A proline at the start of a short helix sits in the middle of this site on 8-oxo-dGTP diphosphatase from Actinomycetes, among nonpolar side chains and charged neighbours. The binder is a nanobody, numbered sequentially along its chain, as is the target. Structures and outcomes alike are computed, not measured: each effect comes from comparing predicted interfaces.

Target sequence: MSVVVGAVIVRDGRVLAARRTRPVDLAGQWEFPGGKVEEGENLEEALARELKEELNSTISVMGEVVDGGAPWRISDKHVLRLFLATVVTGEPTAGEDHDQLRWLLPSDLGEVAWLPSDQLALPAVRRAVGSQATH

Starting nanobody: QVQLQESGGGLVQAGGSLRLSCAASGNISGIDIMGWYRQAPGKEREFVAGIPGVTTIYADSVKGRFTISRDNAKNTVYLQMNSLKPEDTAVYYCAAFEFSKRSLYWGQGTQVTVSS

Predicted starting complex, target first:
Amino acid sequence: MSVVVGAVIVRDGRVLAARRTRPVDLAGQWEFPGGKVEEGENLEEALARELKEELNSTISVMGEVVDGGAPWRISDKHVLRLFLATVVTGEPTAGEDHDQLRWLLPSDLGEVAWLPSDQLALPAVRRAVGSQATH
Amino acid sequence: QVQLQESGGGLVQAGGSLRLSCAASGNISGIDIMGWYRQAPGKEREFVAGIPGVTTIYADSVKGRFTISRDNAKNTVYLQMNSLKPEDTAVYYCAAFEFSKRSLYWGQGTQVTVSS
């Protein structure tokens, strides 16, 4: 089972969304930053590596976002796992794969067009971020 | 190389129904998710409905009115749109997503116009 990890980065009650600019077929679609888990990595290591690469930032993981106690099985061979996180160092900036970042309230997540796999997770993300009761 | 062909759009009065179809062809064995997005004039494209595996998901604005379904034998996804409103007027795009390659394929779109 191949795992892709993504970060639900929260700051001041808002979630960070990143707009893809490449490859061309993904341009204009939004995602939670992350990527595939590499050999020899645990999930937090993979997430930390991806966020340093993509956003030039370090994060602290606060817990996993799940739907009914489970991650999202995308196919027979692929699962998406999402983790609540906060920024520890660095201000997130768009790297080579993204051209825009937005901090969205949970109620506003529908304002952007998420990649289809990330769309699946939005209800659970809204619940997880809303329950933090932060501002 | 995936081709998506939408059909079923048109003009309908408010309160009416339409059924959109999206047939997928080409190298489709890796497609994990199919769904619908729409774009109204002067607005950004927005998510409408998706069917990852056997699960269905909907935008809040269409819940209870639209139903997405899939015929795997025909590699076709349907969007049944009931109780249509003028604000549903948009070009509707079929999308197919191959998660492992992070490849996203779009149809050419089909116009839906809901008159008051």
């Amino acid at each position: 089972m191949s795992v892709v990890v993504g970060a639900v980065i929260v700051r001041d009650g808002r979630v960070l969304a990143a707009r893809r600019t490449r490859p061309v077929d993904l341009a204009g679609q939004w995602e939670f930053p992350g990527g595939k888990v590499e050999e020899g990595e645990n999930l937090e290591e993979a997430l930390a590596r991806e966020l340093k690469e993509e956003l030039n930032s370090t994060i602290s993981v606060m817990g996993e976002v799940v739907d009914g106690g489970a991650p999202w099985r995308i196919s027979d061979k692929h699962v998406l796992r999402l983790f609540l996180a906060t920024v520890v160092t660095g201000e997130p900036t768009a790297g080579e794969d993204h051209d825009q970042l937005r901090w969205l309230l949970p109620s506003d997540l529908g304002e952007v067009a998420w990649l289809p796999s990330d769309q699946l997770a939005l209800p659970a993300v809204r619940r997880a971020v809303g329950s933090q009761a932060t501002h | 190389q995936v081709q998506l062909q939408e059909s079923g759009g048109g003009l309908v009065q408010a309160g009416g129904s339409l059924r959109l179809s999206c047939a997928a062809s080409g190298n489709i064995s890796g497609i994990d998710i199919m769904g619908w997005y729409r774009q109204a004039p002067g607005k950004e494209r927005e998510f409408v409905a998706g069917i990852p595996g056997v699960t269905t998901i909907y935008a809040d604005s269409v819940k209870g009115r639209f139903t997405i379904s899939r015929d795997n034998a025909k590699n076709t996804v349907y969007l049944q749109m009931n109780s249509l409103k003028p604000e549903d007027t948009a070009v509707y795009y079929c999308a197919a997503f191959e998660f492992s390659k992070r490849s996203l394929y779009w149809g050419q779109g089909t116009q839906v116009t809901v008159s008051s």

At the outset, that proline, the target's P116, meets the binder's I33 in CDR1 and F97 and L104 in CDR3. The binder's F99 rests against target V4, I74, H78 and S117, and its R102 forms a salt bridge with target E31. This nanobody is the first running best.

The first design changes K to R at position 101, a CDR3 residue with no lasting target contact. It scores below the running best, and its placement on the target is uncertain. The positive charge is preserved, and the contacts offer no explanation for the loss.

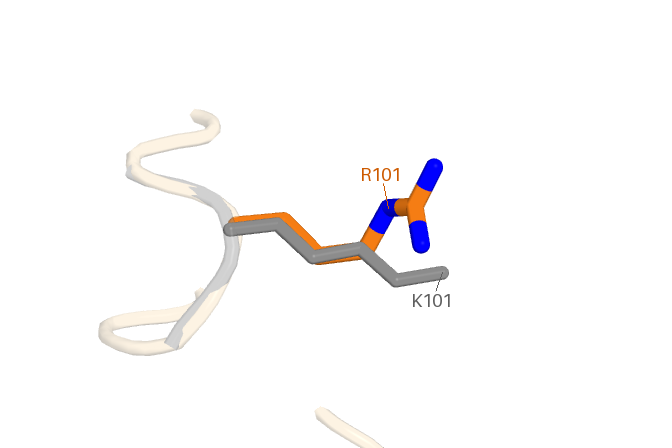
K to R at position 101, with the old side chain gray and the new one orange; target residues, blue in close-ups, are too distant to be drawn here. Only one of the repeated predictions is pictured each time, with dashes for its possible hydrogen bonds; the text follows the consensus of the predictions, so the two can differ.

In CDR1, the mutation I to T at position 28 replaces another residue that does not regularly touch the target. The design underperforms badly in silico and cannot be placed with confidence. An effect on the loop's own shape is possible, but no lost contact accounts for it.

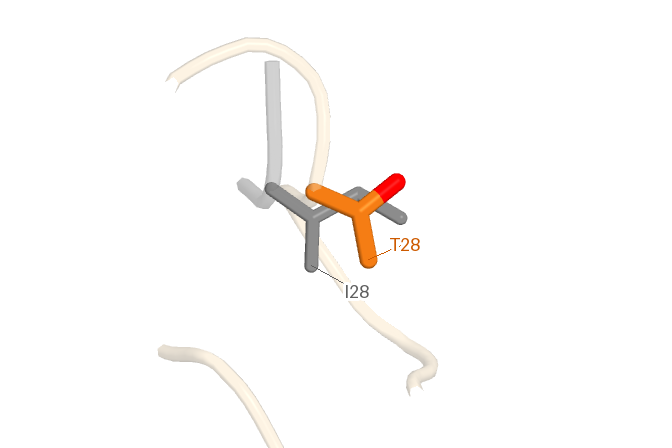
I to T at position 28, with no target residue near enough to draw.

The next design combines D to Y at position 32, I to K at position 33 and S to F at position 103. In CDR1, D32 lies against target I74 and I33 against target P116 and S117, while S103 in CDR3 only grazes target D25. The result is far below the running best, with no reliable binding arrangement. A charge beside the proline ring may be costly, though the added aromatic bulk could also be responsible.

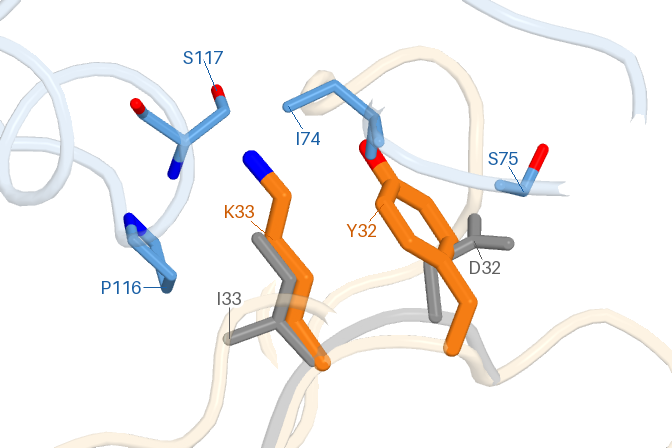
I to K at position 33 and D to Y at position 32, laid onto the earlier pose beside target I74, S75, P116 and S117.

Another design brings together P to N at position 52, I to V at position 57 and L to M at position 104. In CDR2, P52 touches target L120, and I57 touches target Q119 and L120. The binder's L104 meets target L26, Q29 and P116 and hydrogen-bonds through its backbone to D25. This design outperforms the start in silico, and all three mutations are carried forward.

N52 now hydrogen-bonds to the backbone of target R73 and I74, which a proline side chain cannot do. V57 keeps the same partners, while M104 retains its backbone bond and leans on target D25, L26 and P116. The binder's D32 also gains a hydrogen bond to target S75. The added polar bonds are a plausible source of the gain, but no single mutation can be credited.

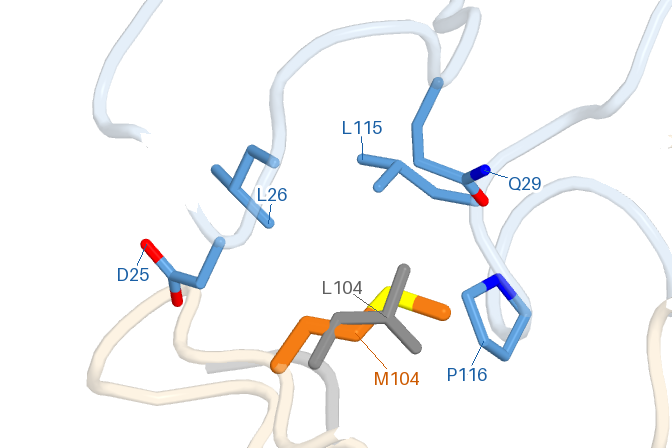
L to M at position 104, with target D25, L26, Q29, L115 and P116.

On this background come D to H at position 32, I to R at position 33 and N to F at position 52. D32 bonds to target S75, I33 covers target I74, P116 and S117, and N52 holds the target backbone. The design scores far below the running best and finds no dependable placement. Larger side chains may crowd this patch, and phenylalanine cannot supply the amide's hydrogen bonds.

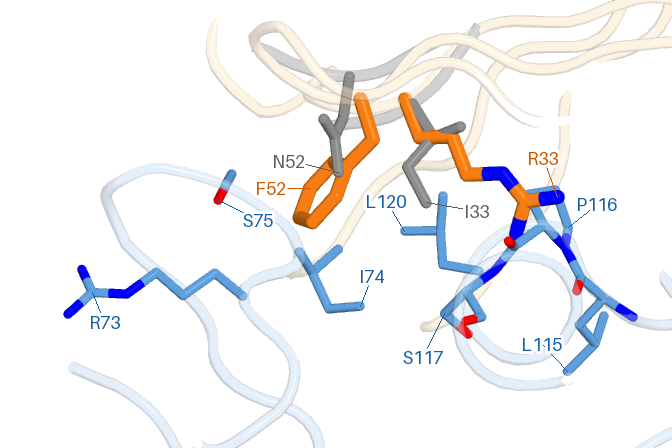
I to R at position 33 and N to F at position 52, laid onto the earlier pose near target R73, I74, S75, P116 and L120.

The mutation K to R at position 101 recurs on the current running best, where the lysine still has no stable partner. It underperforms in silico. The arginine finds no partner either, and the binder's F99 loses touch with target L80, which suggests an indirect disturbance of CDR3.

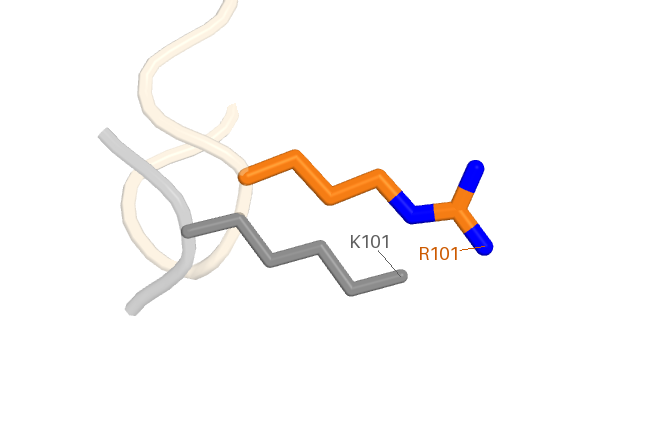
K to R at position 101, with no target residue within drawing range.

In CDR3, F to Y at position 97 adds a hydroxyl to a ring that lies on target L115 and P116. The design scores above the running best and replaces it. Y97 rests on target P116 and S117. No new hydrogen bond appears, so the benefit may come from a better-seated ring or a more polar edge beside the serine.

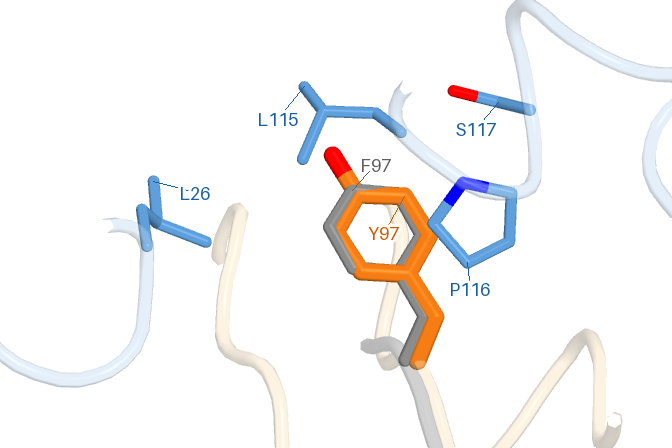
F to Y at position 97, with target L26, L115, P116 and S117.

The next mutations are N to P at position 52, Y to F at position 97 and M to L at position 104. N52 bonds to the backbone of target R73 and I74, while Y97 and M104 both touch target P116. The design underperforms by a wide margin, and its docking is uncertain. Only V57 separates it from the start, which suggests that valine alone does not explain the earlier gain.

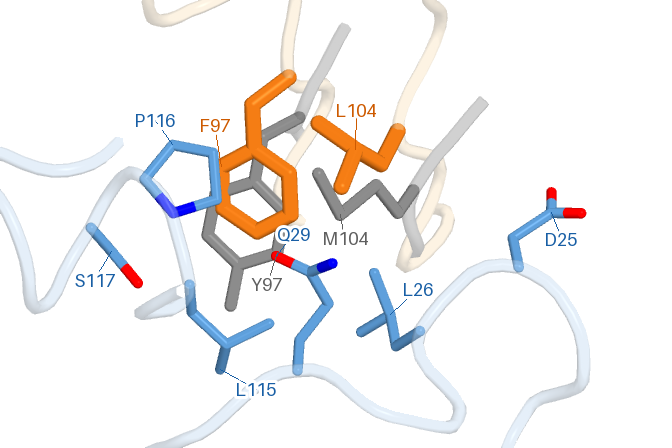
M to L at position 104 and Y to F at position 97, with target D25, L26, Q29, P116 and S117.

A further design joins I to L at position 33, R to N at position 102 and S to L at position 103. I33 sits on target I74, P116 and S117, R102 pairs with target E31 near the like-charged R20, and S103 brushes target D25. It scores far below the running best. L33 trades target I74 for L120, N102 meets target P23 and L26 without the salt bridge, and L103 leans on target D25. The framework's Y37 also loses its hydrogen bond to target Q29. The new packing apparently cannot repay these losses.

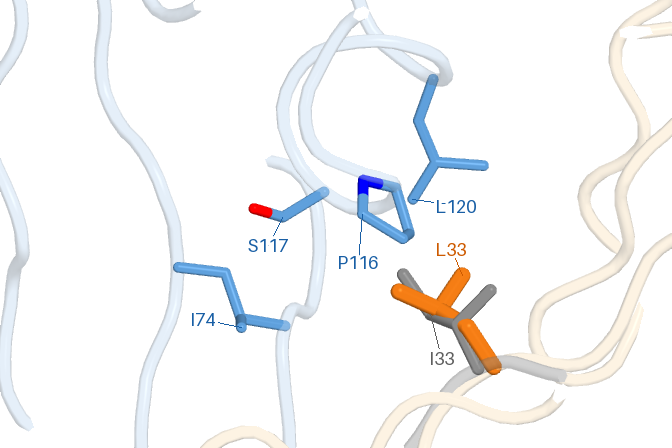
I to L at position 33, with target I74, P116, S117 and L120.

With Y to P at position 97, proline replaces the aromatic ring lying on target P116 and S117. The design underperforms heavily in silico. P97 makes no persistent contact, and the nanobody adopts a different pose. Proline probably both lacks the reach and distorts the backbone at the base of CDR3.

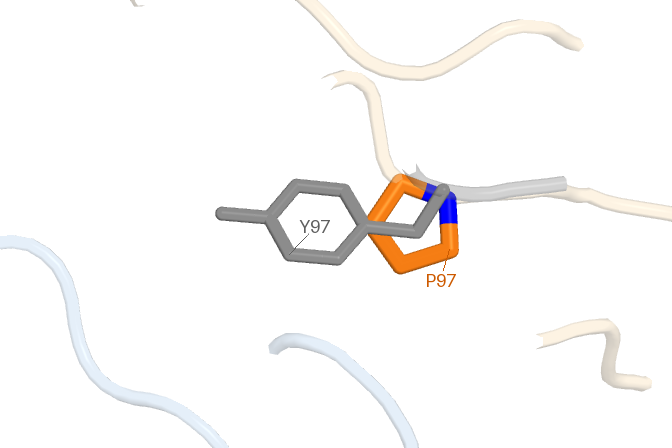
Y to P at position 97, with the old binder laid onto the new pose and no target residue close enough to draw.

The mutation I to A at position 33 shortens the side chain that spans target I74, P116 and S117. This design falls far below the running best and has no trustworthy pose. Because the mutation stands alone, it points to the isoleucine's nonpolar bulk as a support for the interface.

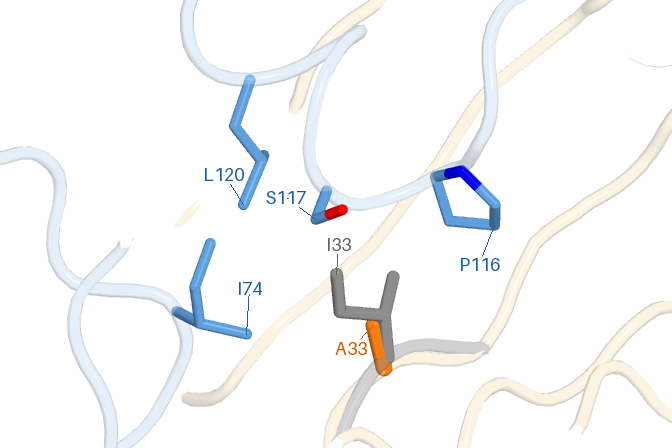
I to A at position 33, laid onto the earlier pose beside target I74, P116, S117 and L120.

Next come D to E at position 32, I to M at position 33 and N to R at position 52. D32 hydrogen-bonds to target S75 and H78, I33 bridges target I74 and P116, and N52 bonds to the backbone of target R73 and I74. The design scores far lower, without a credible placement. Each replacement is longer, so crowding is a reasonable guess, even with the acid and the nonpolar character preserved in CDR1.

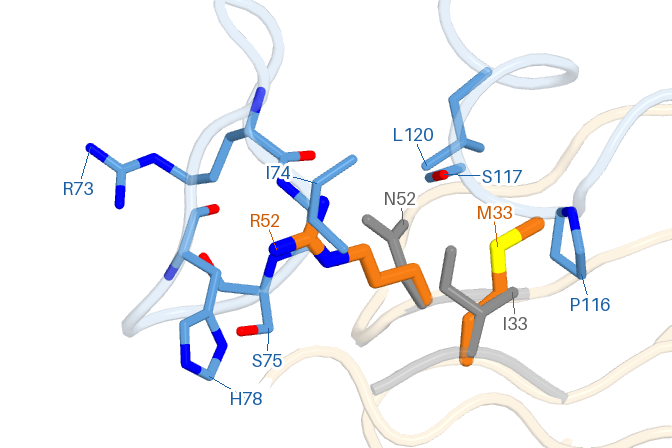
I to M at position 33 and N to R at position 52, laid onto the earlier pose near target R73, I74, S75, H78 and P116.

On its own, I to L at position 33 moves the branch point of the side chain touching target I74, P116 and S117. It underperforms severely in silico. L33 touches target P116 and L120 but leaves I74 and S117, and the binder's N52 loses its bond to the I74 backbone. Since the two isomers are similarly hydrophobic, shape seems to decide the fit.

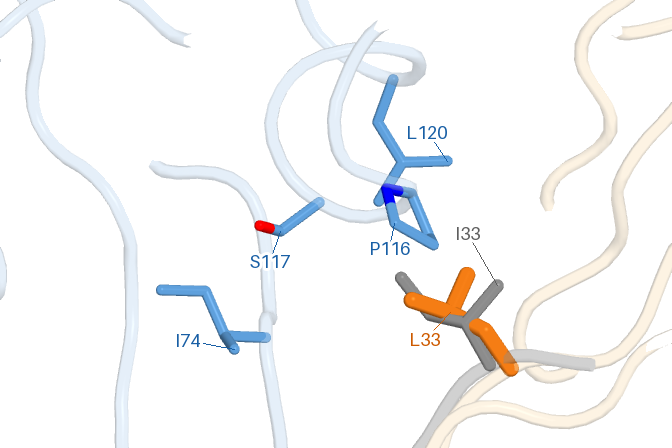
I to L at position 33, among target I74, P116, S117 and L120.

In CDR3, F to L at position 99 exchanges the ring that meets target V4, I74, H78, V79, L80 and S117 for a smaller aliphatic group. The design outperforms the running best in silico, and L99 is carried forward. Leucine keeps all those partners except S117. Elsewhere, the binder's D32 gains packing with target H78, its Y97 with L115 and its R102 with V4. The smaller residue may fill this largely nonpolar pocket while letting its neighbours settle closer.

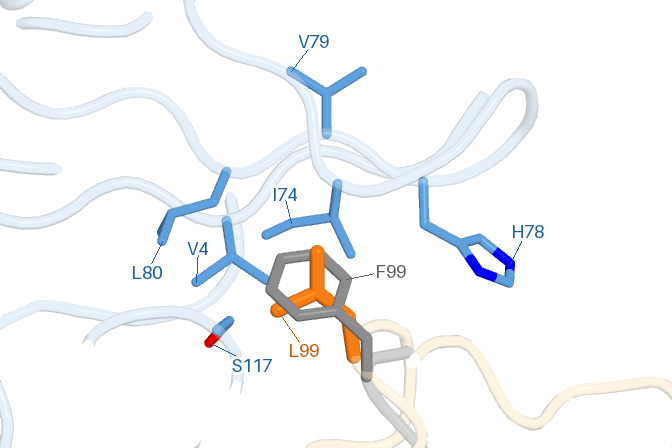
F to L at position 99, with target V4, I74, H78, V79, L80 and S117.

The mutation N to S at position 52 alters a residue that now bonds to the backbone of target I74 and touches L120. The design scores about level with the running best, which keeps N52. Serine makes the same hydrogen bond, suggesting that a small polar group matters more here than the amide itself.

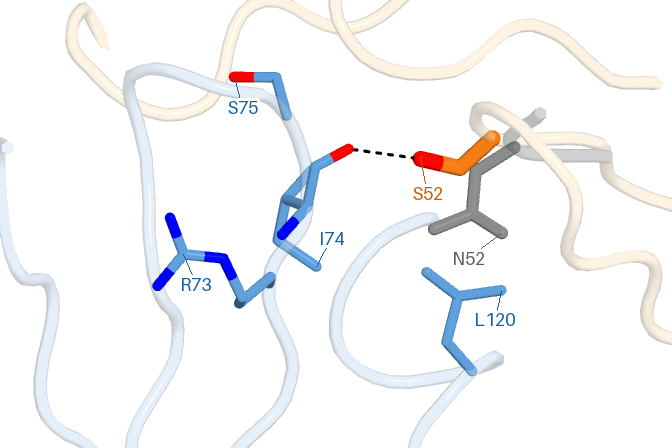
N to S at position 52, with target R73, I74, S75 and L120.

Another design combines I to T at position 28, L to F at position 99 and K to R at position 101. I28 has no regular partner, L99 occupies the pocket by target V4 and L80, and K101 just reaches target K36. It scores below the running best. Neither T28 nor R101 holds a contact, F99 meets target S117 but misses V79 and L80, and the neighbouring contacts gained with leucine disappear. This fits a preference for L99, although the other mutations have each underperformed alone.

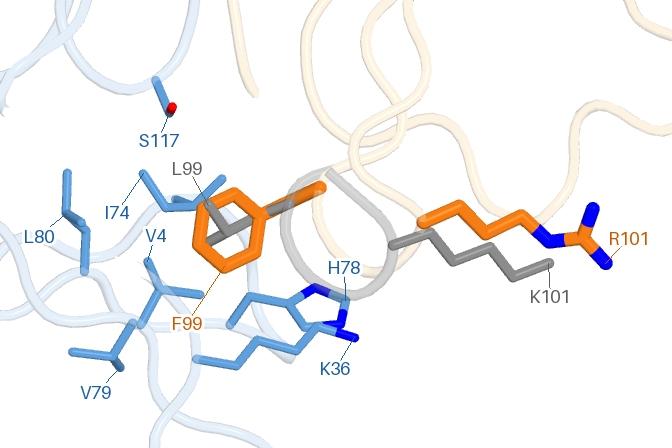
L to F at position 99 and K to R at position 101, with target V4, K36, I74, H78, V79 and L80.

Within CDR3, Y to F at position 97, L to F at position 99 and M to L at position 104 arrive together. Y97 covers target L115 to S117, L99 fills its pocket, and M104 meets target D25, Q29 and P116. The design underperforms greatly in silico. F97 touches target L26 and P116, F99 misses target V79 and L80, and L104 lacks the backbone bond to target D25. Hydrogen bonds from the binder's D32 to target H78 and from its Y37 to Q29 also vanish, so these CDR3 residues may jointly seat the wider interface.

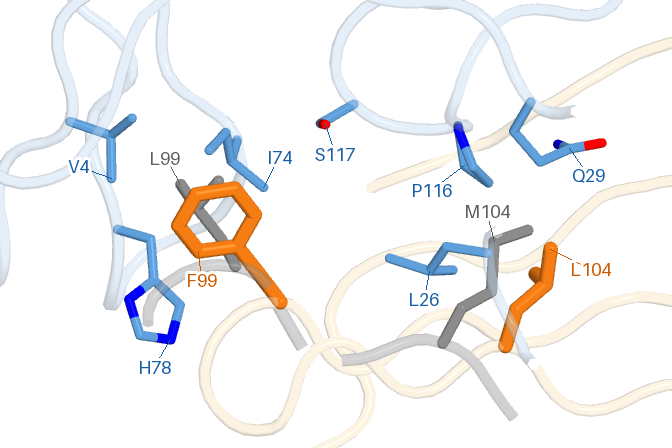
L to F at position 99 and M to L at position 104, with target V4, L26, Q29, I74, H78 and P116.

The mutation I to G at position 33 removes the side chain that touches target I74, P116, S117 and L120. The design scores far below the running best, and no convincing complex emerges. As with alanine, lost packing is the likely cause, perhaps compounded by a looser loop.

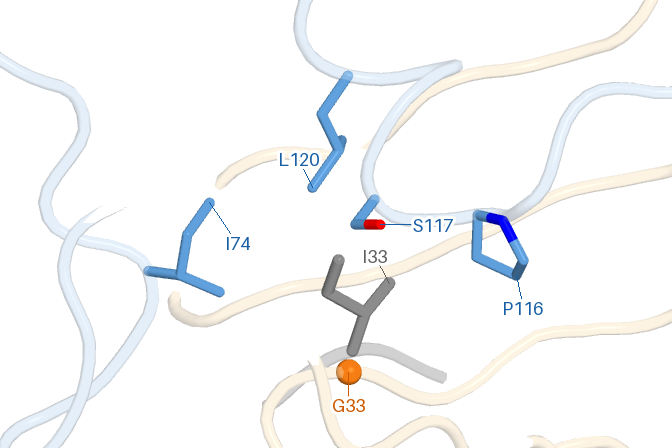
I to G at position 33, laid onto the earlier pose beside target I74, P116, S117 and L120.

The overall best design carries N52, V57, Y97, L99 and M104. It scores far above the start, and its interface is predicted with confidence.

Final sequence: QVQLQESGGGLVQAGGSLRLSCAASGNISGIDIMGWYRQAPGKEREFVAGINGVTTVYADSVKGRFTISRDNAKNTVYLQMNSLKPEDTAVYYCAAYELSKRSMYWGQGTQVTVSS

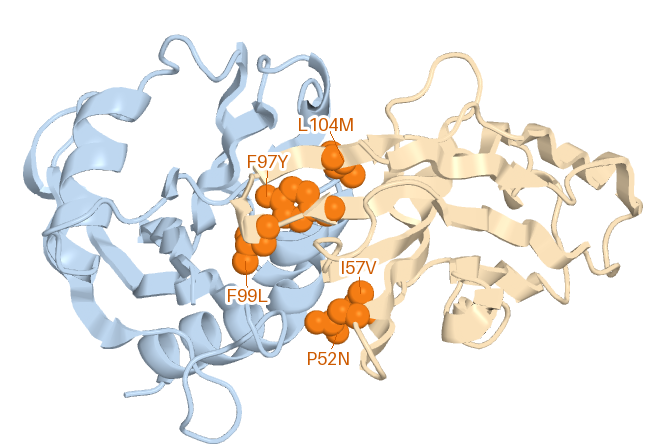
The whole final complex, with the target pale blue, the binder pale orange and the side chains that differ from the start as orange spheres.

The predictions favor a binder that surrounds the target's P116 with closely fitted side chains. Position 33 is best served by isoleucine, which reaches across to target I74, and position 97 by tyrosine. M104 completes this cluster, though it is supported only in combination with other mutations, as is V57 on target L120. In the pocket lined by target V4, I74 and H78 to L80, leucine at position 99 is preferred to phenylalanine.

Around that core, the favored designs keep polar anchors: aspartate at position 32 for target S75 and H78, asparagine or serine at position 52 for the target's I74 backbone, arginine at position 102 for target E31, and framework Y37 for target Q29 and the W114 backbone. The predictions disfavor shrinking or rebranching the binder's I33, proline at position 97, and enlarging several residues at once around positions 32, 33 and 52. They also disfavor T28 and R101 in the binder, even though neither holds a contact with the target.